User: The target is a recombinase family protein from Paenibacillus elgii, possibly a single domain: MPEKVVIYARVNNPSQTHDEQIDACKKFALENDFEIEQIYLDSYSGNSKILVERFNEILKDMNNLGVNVLLTKESSRISRNDLIRFEIEGKFKEYNKLIIPVQSK

The starting binder is a nanobody: QVQLVESGGGLVQAGGSLRLSCAASGSTSSIYAMGWYRQAPGKQRDFLAVIYSSGSTNYADSVKGRFTISRDNAKNTAYLQMNSLKVEDTAVYYCAAAGLSDPDVEYWGQGTQVTVSS

Structure prediction before any mutation:
């Protein structure tokens, strides 16, 4: 029975698309026999509280879907600021959810 | 824009204590988090501690129980109290901040040297 995962992609520039990030995560999911349950797409446009709340909402969705793994292309897609990312990752760990950046840095 | 200036570094004997300060200026009403890192020569910069606007804190395992982060919101200043210092704590200590308005922007101080002698 394949592991269920979700994908998260975020762009910071209006000229960018999510496609490259989604494709990287889909390739990883295929290679590991993961089933993609949901894809979350964001454009940068908020403050640090809004970003943290977005991931709190995603955590709620993952719990309702019975999904424990979130894929992202790289850690910076969550946040380029380590302090913000540490808060989000800490919350995921608290809920026994895993974030996998599918490409090393 | 936020500017960060560290102070309080210096020479201290092993087993001693030192308190670092990080004063923020500029658009400081929008600071979401302040933290401390250090970098010894030839090594990667290591996370030490962070304090969020909520008052929540987190620490690297290597410094838990010895280092304490705190802040004074009225002064827009974060502090790192370092106790039971060891020679391996010798490094340049950097203050960092995350702004409320842009979660991808990093603010860094210039660093302050801490030297622990045996």
């Amino acid at each position: 029975m394949p592991e269920k995962v979700v994908i998260y992609a975020r762009v910071n520039n209006p000229s960018q698309t999510h496609d490259e990030q989604i494709d990287a995560c889909k390739k990883f999911a295929l290679e590991n026999d993961f089933e993609i349950e949901q894809i979350y797409l964001d454009s940068y446009s908020g403050n640090s509280k809004i970003l943290v709340e977005r991931f709190n909402e995603i955590l709620k969705d993952m719990n309702n879907l019975g999904v424990n793994v979130l894929l992202t292309k790289e850690s910076s897609r969550i946040s380029r600021n380590d302090l913000i990312r540490f808060e989000i990752e800490g919350k995921f760990k608290e809920y026994n959810k895993l974030i996998i950046p599918v490409q090393s840095k | 824009q936020v500017q960060l200036v560290e102070s309080g570094g210096g020479l201290v004997q092993a087993g001693g204590s030192l308190r670092l300060s990080c004063a923020a200026s500029g658009s400081t009403s929008s600071i979401y988090a302040m933290g401390w890192y250090r970098q010894a020569p030839g090594k990667q910069r290591d996370f030490l501690a962070v304090i969020y606007s909520s008052g929540s804190t987190n620490y690297a395992d290597s410094v838990k129980g010895r280092f304490t982060i705190s802040r004074d919101n009225a002064k827009n200043t974060a502090y790192l109290q370092m106790n039971s210092l060891k020679v391996e704590d010798t490094a340049v200590y950097y203050c960092a901040a995350a702004g409320l308005s842009d979660p991808d922007v990093e603010y860094w101080g210039q660093g302050t040297q801490v030297t622990v002698s045996s």

Where do they meet?

Model: The nanobody covers the target's Tyr44 to Val52 and Ser76 to Gly90 stretches, both part loop and part helix, plus nearby Arg10. Numbering is sequential along each chain, rather than by an antibody scheme. All structures are modeled, and every verdict on binding is a prediction from the modeled interface, not a measurement. Each design makes substitutions in the template, the best nanobody so far.

User: What happens with Asn58 to Lys and Leu100 to Gln?

Model: Asn58 in CDR2 has no steady contact. Leu100 in CDR3 rests against target Asn47 and Lys49, its backbone hydrogen-bonding to Ser48. The design outperforms the start in silico and becomes the template. Lys58 grazes target Phe86, while Gln100 keeps only a backbone bond to Ser48, so the contacts don't explain the gain.

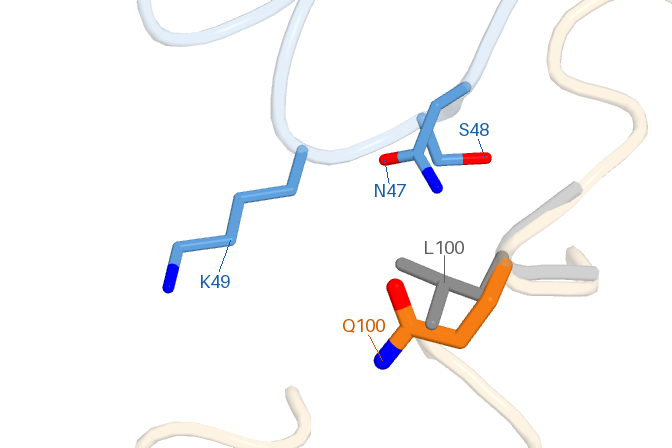
Leu100 to Gln, with the old side chain gray, the new one orange, and target Asn47, Ser48 and Lys49 blue. Only one of the repeated predictions is pictured each time, with dashes for its possible hydrogen bonds; the discussion ignores those that don't recur across predictions.

User: And Pro103 to Arg with Glu106 to Pro?

Model: In CDR3, Pro103 lies against target Gly46 through Ser48 and Leu51, its backbone bonding to Ser79. Glu106 touches target Arg80 and Asn81. This pair underperforms badly in silico, with no reliable pose. Arg103 may be repelled by the target's arginines, or Pro106 may distort the loop.

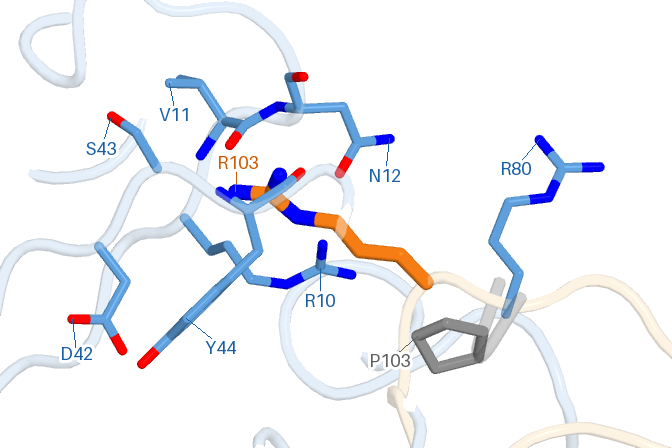
Pro103 to Arg, overlaid on the template's pose, near target Arg10, Tyr44 and Arg80.

User: What about Tyr32 to Leu and Gly35 to Ala?

Model: Both are in CDR1. Tyr32 contacts target Ser48, Lys49, Val52 and Ile84 and hydrogen-bonds to Glu87, while Gly35 brushes Leu83. In silico, the design underperforms by far and finds no dependable placement. Leucine cannot supply that hydrogen bond, though Ala35 could also cause crowding.

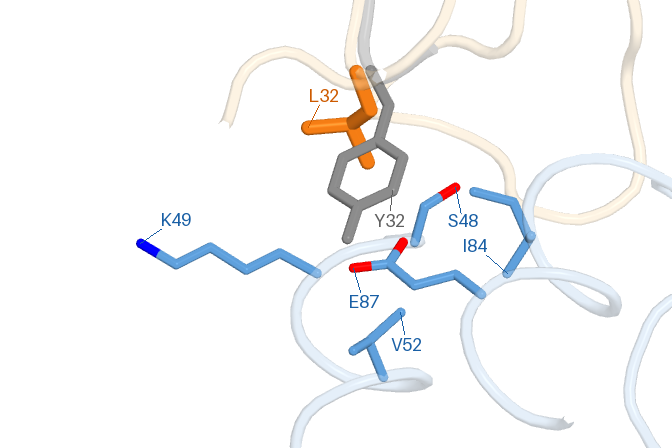
Tyr32 to Leu among target Lys49, Ile84 and Glu87.

User: Suppose Tyr32 goes to Asp, and Val50 to Phe?

Model: Tyr32 has those same contacts, and Val50 in CDR2 leans on target Leu83. The result underperforms heavily in silico, its pose uncertain. Aspartate would bring negative charge near target Glu87, and phenylalanine may be too large beside Leu83.

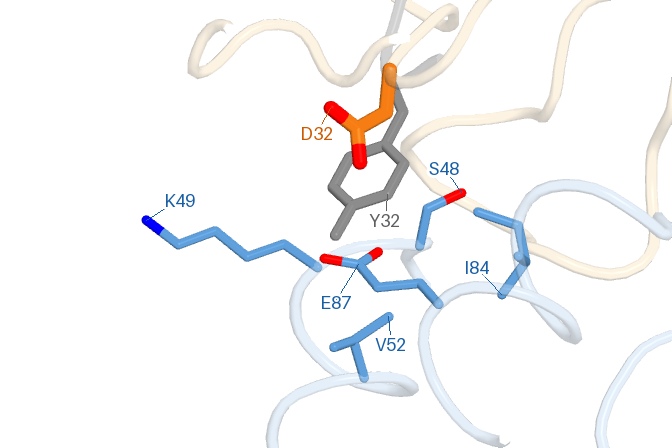
Tyr32 to Asp, superimposed on the template's pose, near target Ile84 and Glu87.

User: How do Ala96 to Tyr and Ser101 to Tyr fare?

Model: These CDR3 residues hardly reach the target: Ala96 skims its Leu83, and Ser101 its Gly46 and Asn47. The design outperforms the template in silico and replaces it. Tyr96 packs against target Asn81 and Leu83, hydrogen-bonding to Asn81 and the Asp82 backbone. The binder's framework Tyr37 also gains a bond to Asp82. Tyr101 remains peripheral, so Tyr96 is the likelier contributor, apparently filling spare room.

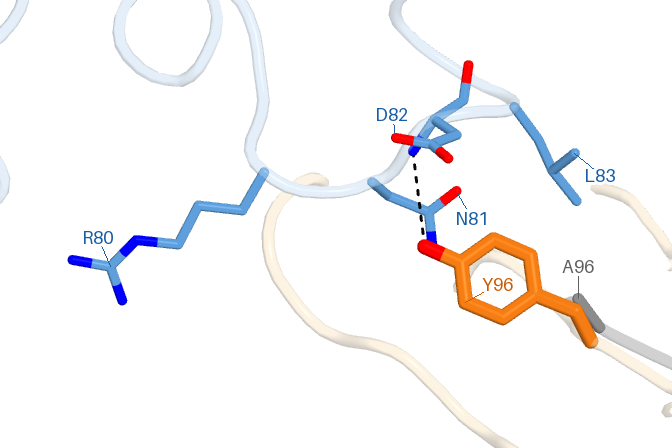
Ala96 to Tyr beside target Asn81, Asp82 and Leu83.

User: What of Tyr52 to Arg with Asp102 to Tyr?

Model: Tyr52 in CDR2 lies on target Leu83 and Glu87, with hydrogen bonding to the backbone there. Asp102 in CDR3 just grazes target Gly46 and Ser48. In silico this underperforms severely, yielding no trustworthy pose. Arginine might pair with Glu87, but probably cannot replace the ring's fit against the helix. Tyr102 may contribute too.

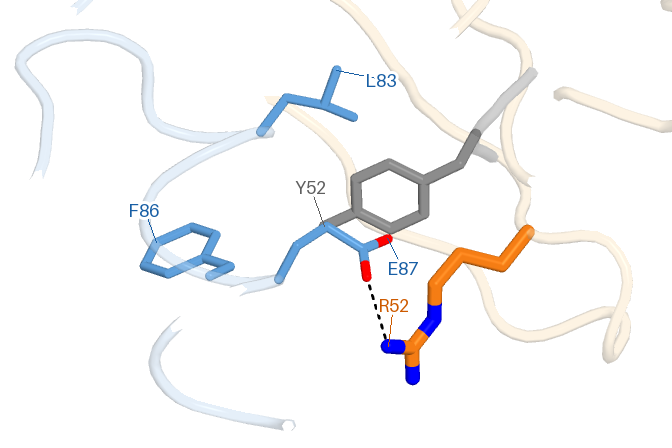
Tyr52 to Arg near target Leu83, Phe86 and Glu87.

User: And Tyr32 to His alongside Ala33 to Met?

Model: Tyr32 spans the target's two helical stretches and bonds to Glu87, while Ala33 sits against Leu83. The design underperforms by a wide margin in silico, without a settled pose. Histidine may be too short to reach Glu87, and methionine too long for alanine's space.

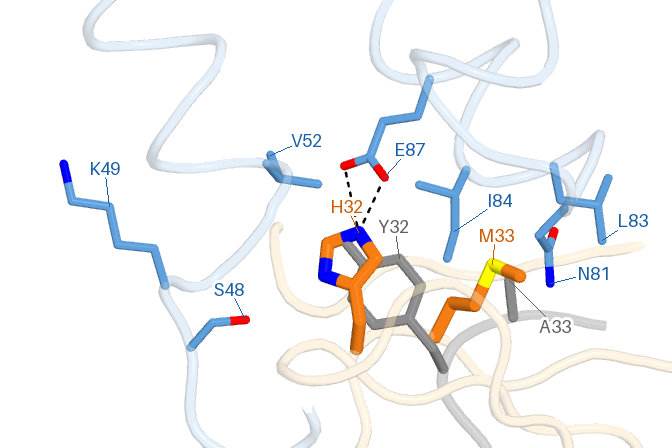
Tyr32 to His and Ala33 to Met near target Leu83, Ile84 and Glu87.

User: What about Val50 to Ile and Pro103 to Glu?

Model: Val50 contacts target Leu83. Pro103 contacts target Ser48 and Leu51, with its backbone bond to Ser79. Together the substitutions underperform sharply in silico, and no credible pose emerges. Isoleucine could crowd Leu83, or glutamate's charge could sit poorly against Leu51.

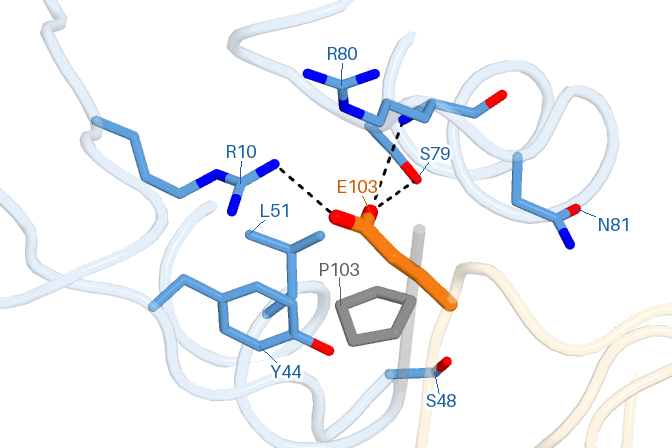
Pro103 to Glu near target Ser48, Leu51 and Ser79.

User: How about Tyr96 to Phe with Gln100 to Tyr?

Model: Tyr96 packs and hydrogen-bonds along target Asn81 to Leu83, and Gln100's backbone bonds to target Ser48. This design greatly underperforms in silico and cannot be placed reliably. Phe96 lacks the hydrogen-bonding hydroxyl, but a ring at 100 may also disturb the loop, so the cause is unresolved.

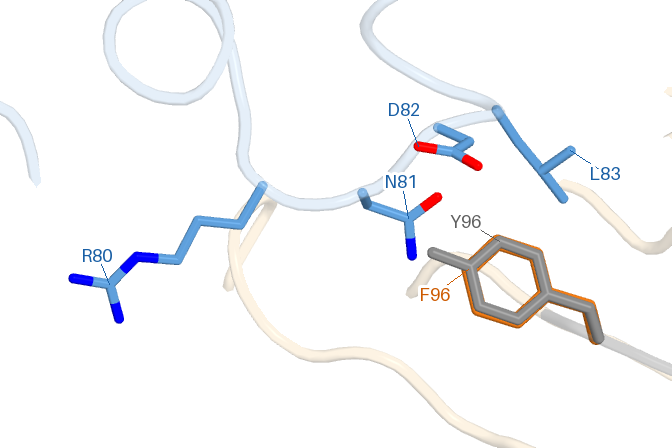
Tyr96 to Phe beside target Asn81, Asp82 and Leu83.

User: And Tyr96 to Asn with Tyr101 to Arg?

Model: Tyr96 holds that same patch, whereas Tyr101 only skims target Gly46 and Asn47. The design underperforms in silico. Asn96 scarcely reaches target Leu83, and the binder loses its Tyr37 bond to Asp82 and Ala97 bond to Asn81. Arg101 stays peripheral, so the shorter side chain at 96 probably matters more. The pose survives without the hydroxyl, casting suspicion on Tyr100 in the previous design.

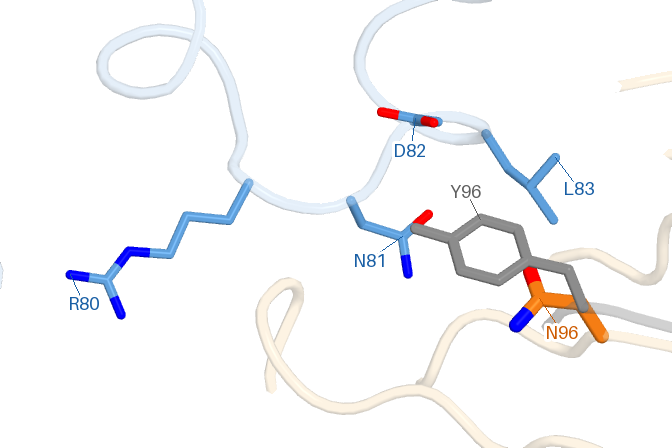
Tyr96 to Asn beside target Asn81, Asp82 and Leu83.

User: What do Thr28 to Ile and Pro103 to Tyr do?

Model: Thr28 in CDR1 makes no lasting contact, and Pro103 touches target Ser48, Leu51 and Ser79. The pair outperforms in silico, giving a new template. Tyr103 keeps those contacts, adds packing on target Tyr44, Gly46 and Asn47, and hydrogen-bonds to the Ser45 and Gly46 backbones. Binder Gln100 gains contacts with Asn47 and Lys49, though Tyr96 loses its Asn81 bond. Ile28 stays clear of the target, so the gain likely comes from Tyr103 fitting along this loop.

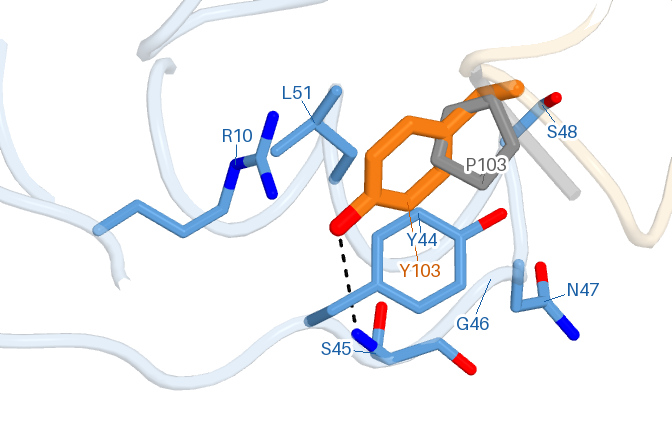
Pro103 to Tyr beside target Tyr44, Ser45, Gly46 and Leu51.

User: What if Tyr96 reverts to Ala and Tyr103 to Pro?

Model: Tyr96 covers target Asn81 to Leu83, and Tyr103 lines the Tyr44 to Ser48 stretch. In silico, the double reversion underperforms. Ala96 only brushes target Leu83, and binder Tyr37 lets go of Asp82. Pro103 still packs broadly but lacks the bonds to Ser45 and Gly46. This suggests the tyrosines help, without separating their contributions.

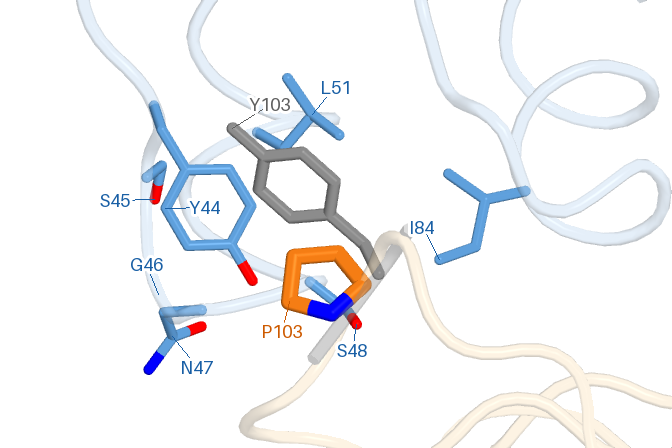
Tyr103 to Pro near target Tyr44, Ser45 and Gly46.

User: And Tyr103 to Asn with Val105 to Leu?

Model: Tyr103 packs and bonds along that target loop, while Val105 in CDR3 bonds to target Asn81 through its backbone. This one underperforms the template in silico. Leu105 preserves its bond, and Asn103 keeps backbone bonds to Gly46 and Ser79. But Asn103 misses Tyr44, Ser45 and Asn47, so lost reach is the probable cost.

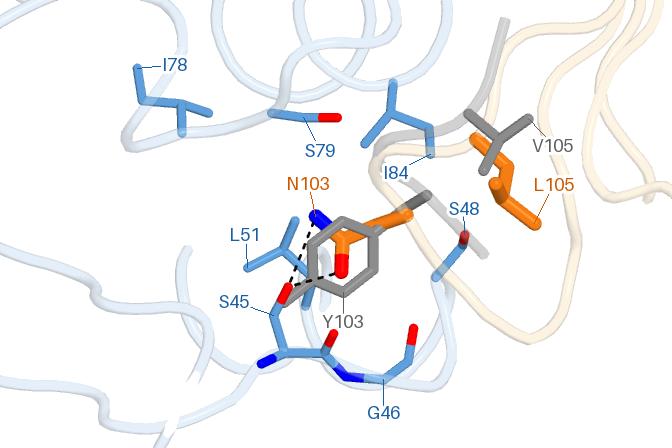
Tyr103 to Asn and Val105 to Leu, with target Ser45, Gly46, Ser79 and Ile84.

User: What about Ala33 to Ile with Tyr103 to Pro?

Model: Ala33 abuts target Leu83, and Tyr103 has its loop contacts. The design underperforms drastically in silico, with no convincing pose. Earlier designs hold a pose with Pro103, so branched Ile33 crowding Leu83 is the stronger suspect.

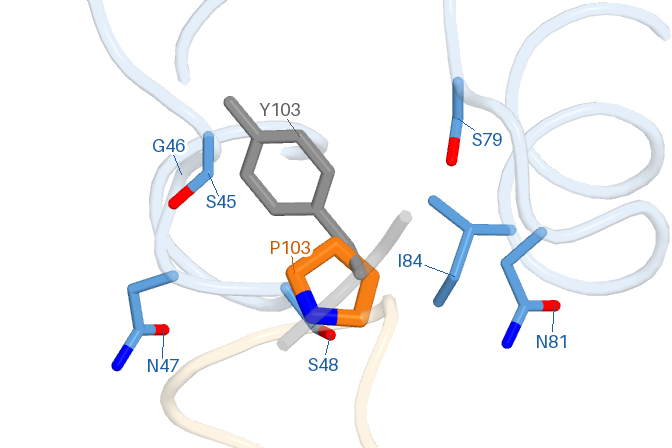
Tyr103 to Pro near target Ser45, Gly46 and Ser79.

User: How does Tyr32 to Arg go with Tyr103 to Phe?

Model: Tyr32 touches target Ser48, Lys49 and Ile84 and bonds to Glu87. Tyr103 packs on the target loop and bonds to Ser45, Gly46 and Ser79. In silico the design underperforms by a long way. Arg32 forms a salt bridge with Glu87 but leaves Ser48 and Lys49. Phe103 packs widely yet loses the hydrogen bonds. Charge pairing and packing seemingly cannot make up for what the tyrosines provide, though either substitution could dominate.

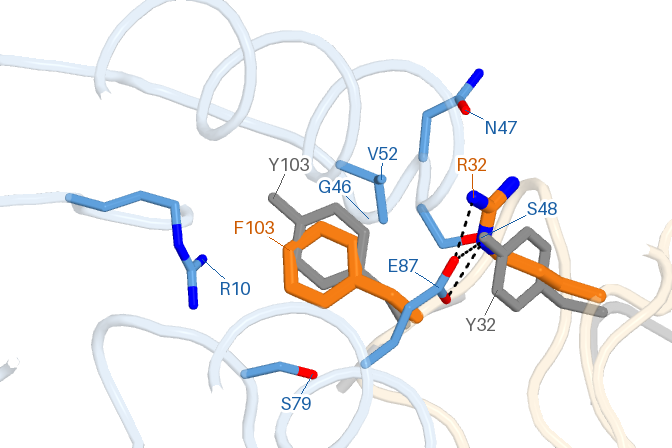
Tyr103 to Phe and Tyr32 to Arg, with target Gly46, Ser48, Ser79 and Glu87.

User: And Gln100 to Tyr with Asp104 to Tyr?

Model: Gln100 bonds to target Asn47 and Ser48 and rests on Lys49. Asp104 in CDR3 forms a salt bridge with target Arg10, touches Tyr44 and bonds to the Arg80 backbone. The pair underperforms steeply in silico, leaving the pose undetermined. Losing the charge that complements Arg10 is a plausible cause, but Tyr100 is again suspect.

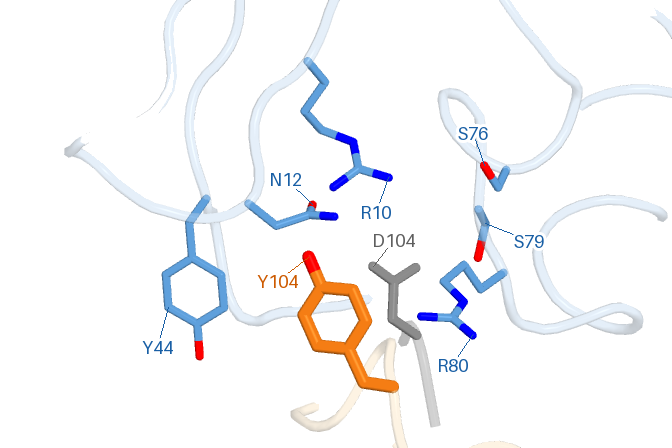
Asp104 to Tyr near target Arg10, Tyr44 and Arg80.

User: What about Gly35 to Trp and Gln100 to Met?

Model: Gly35 lightly touches target Leu83, and Gln100 engages Asn47 to Lys49. This design underperforms markedly in silico and lacks a reliable pose. Tryptophan probably cannot fit in glycine's space. Methionine gives up a polar side chain, but the starting design holds its pose with leucine there.

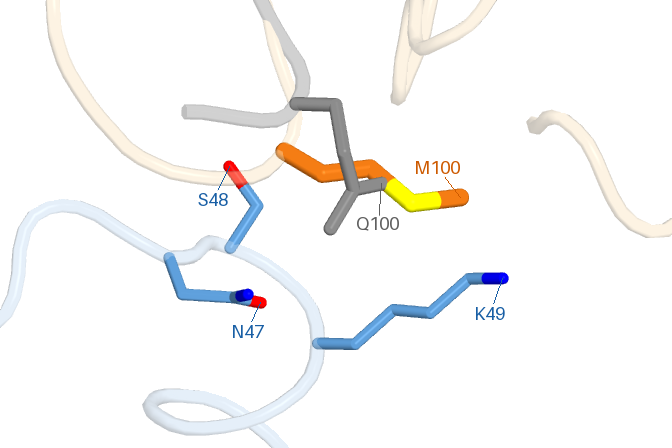
Gln100 to Met, overlaid on the template's pose, beside target Asn47, Ser48 and Lys49.

User: Which design is best overall?

Model: The one carrying Thr28 to Ile, Asn58 to Lys, Ala96 to Tyr, Leu100 to Gln, Ser101 to Tyr and Pro103 to Tyr. It far outperforms the start in silico, with a confidently predicted interface: QVQLVESGGGLVQAGGSLRLSCAASGSISSIYAMGWYRQAPGKQRDFLAVIYSSGSTKYADSVKGRFTISRDNAKNTAYLQMNSLKVEDTAVYYCYAAGQYDYDVEYWGQGTQVTVSS

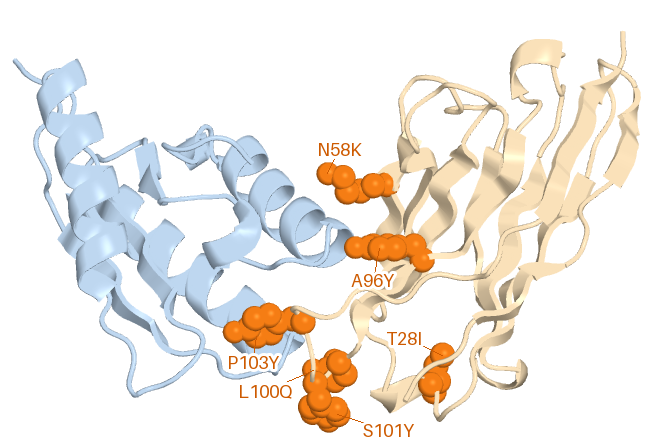
The final complex, with the target pale blue, the binder pale orange and side chains differing from the start as orange spheres.

User: So what does this target want from a binder?

Model: The predictions favor tyrosines that both pack and hydrogen-bond: binder position 32 against target Ile84 and Glu87, 52 against Leu83 and Glu87, 96 along Asn81 to Leu83, and 103 along Tyr44 to Ser48. They also favor keeping binder Asp104 opposite target Arg10, Tyr37 beside Asp82, and the CDR3 backbone bonds to Ser48, Ser79 and Asn81. Glutamine suits position 100, while Ile28, Lys58 and Tyr101 have no clear individual benefit.

Around target Leu83, the models favor keeping the binder's compact Ala33, Gly35 and Val50. Since substitutions come in pairs, individual blame remains an inference, but the predictions argue against enlarging those three, replacing the interface tyrosines, or placing a ring at 100 or a charge at 103.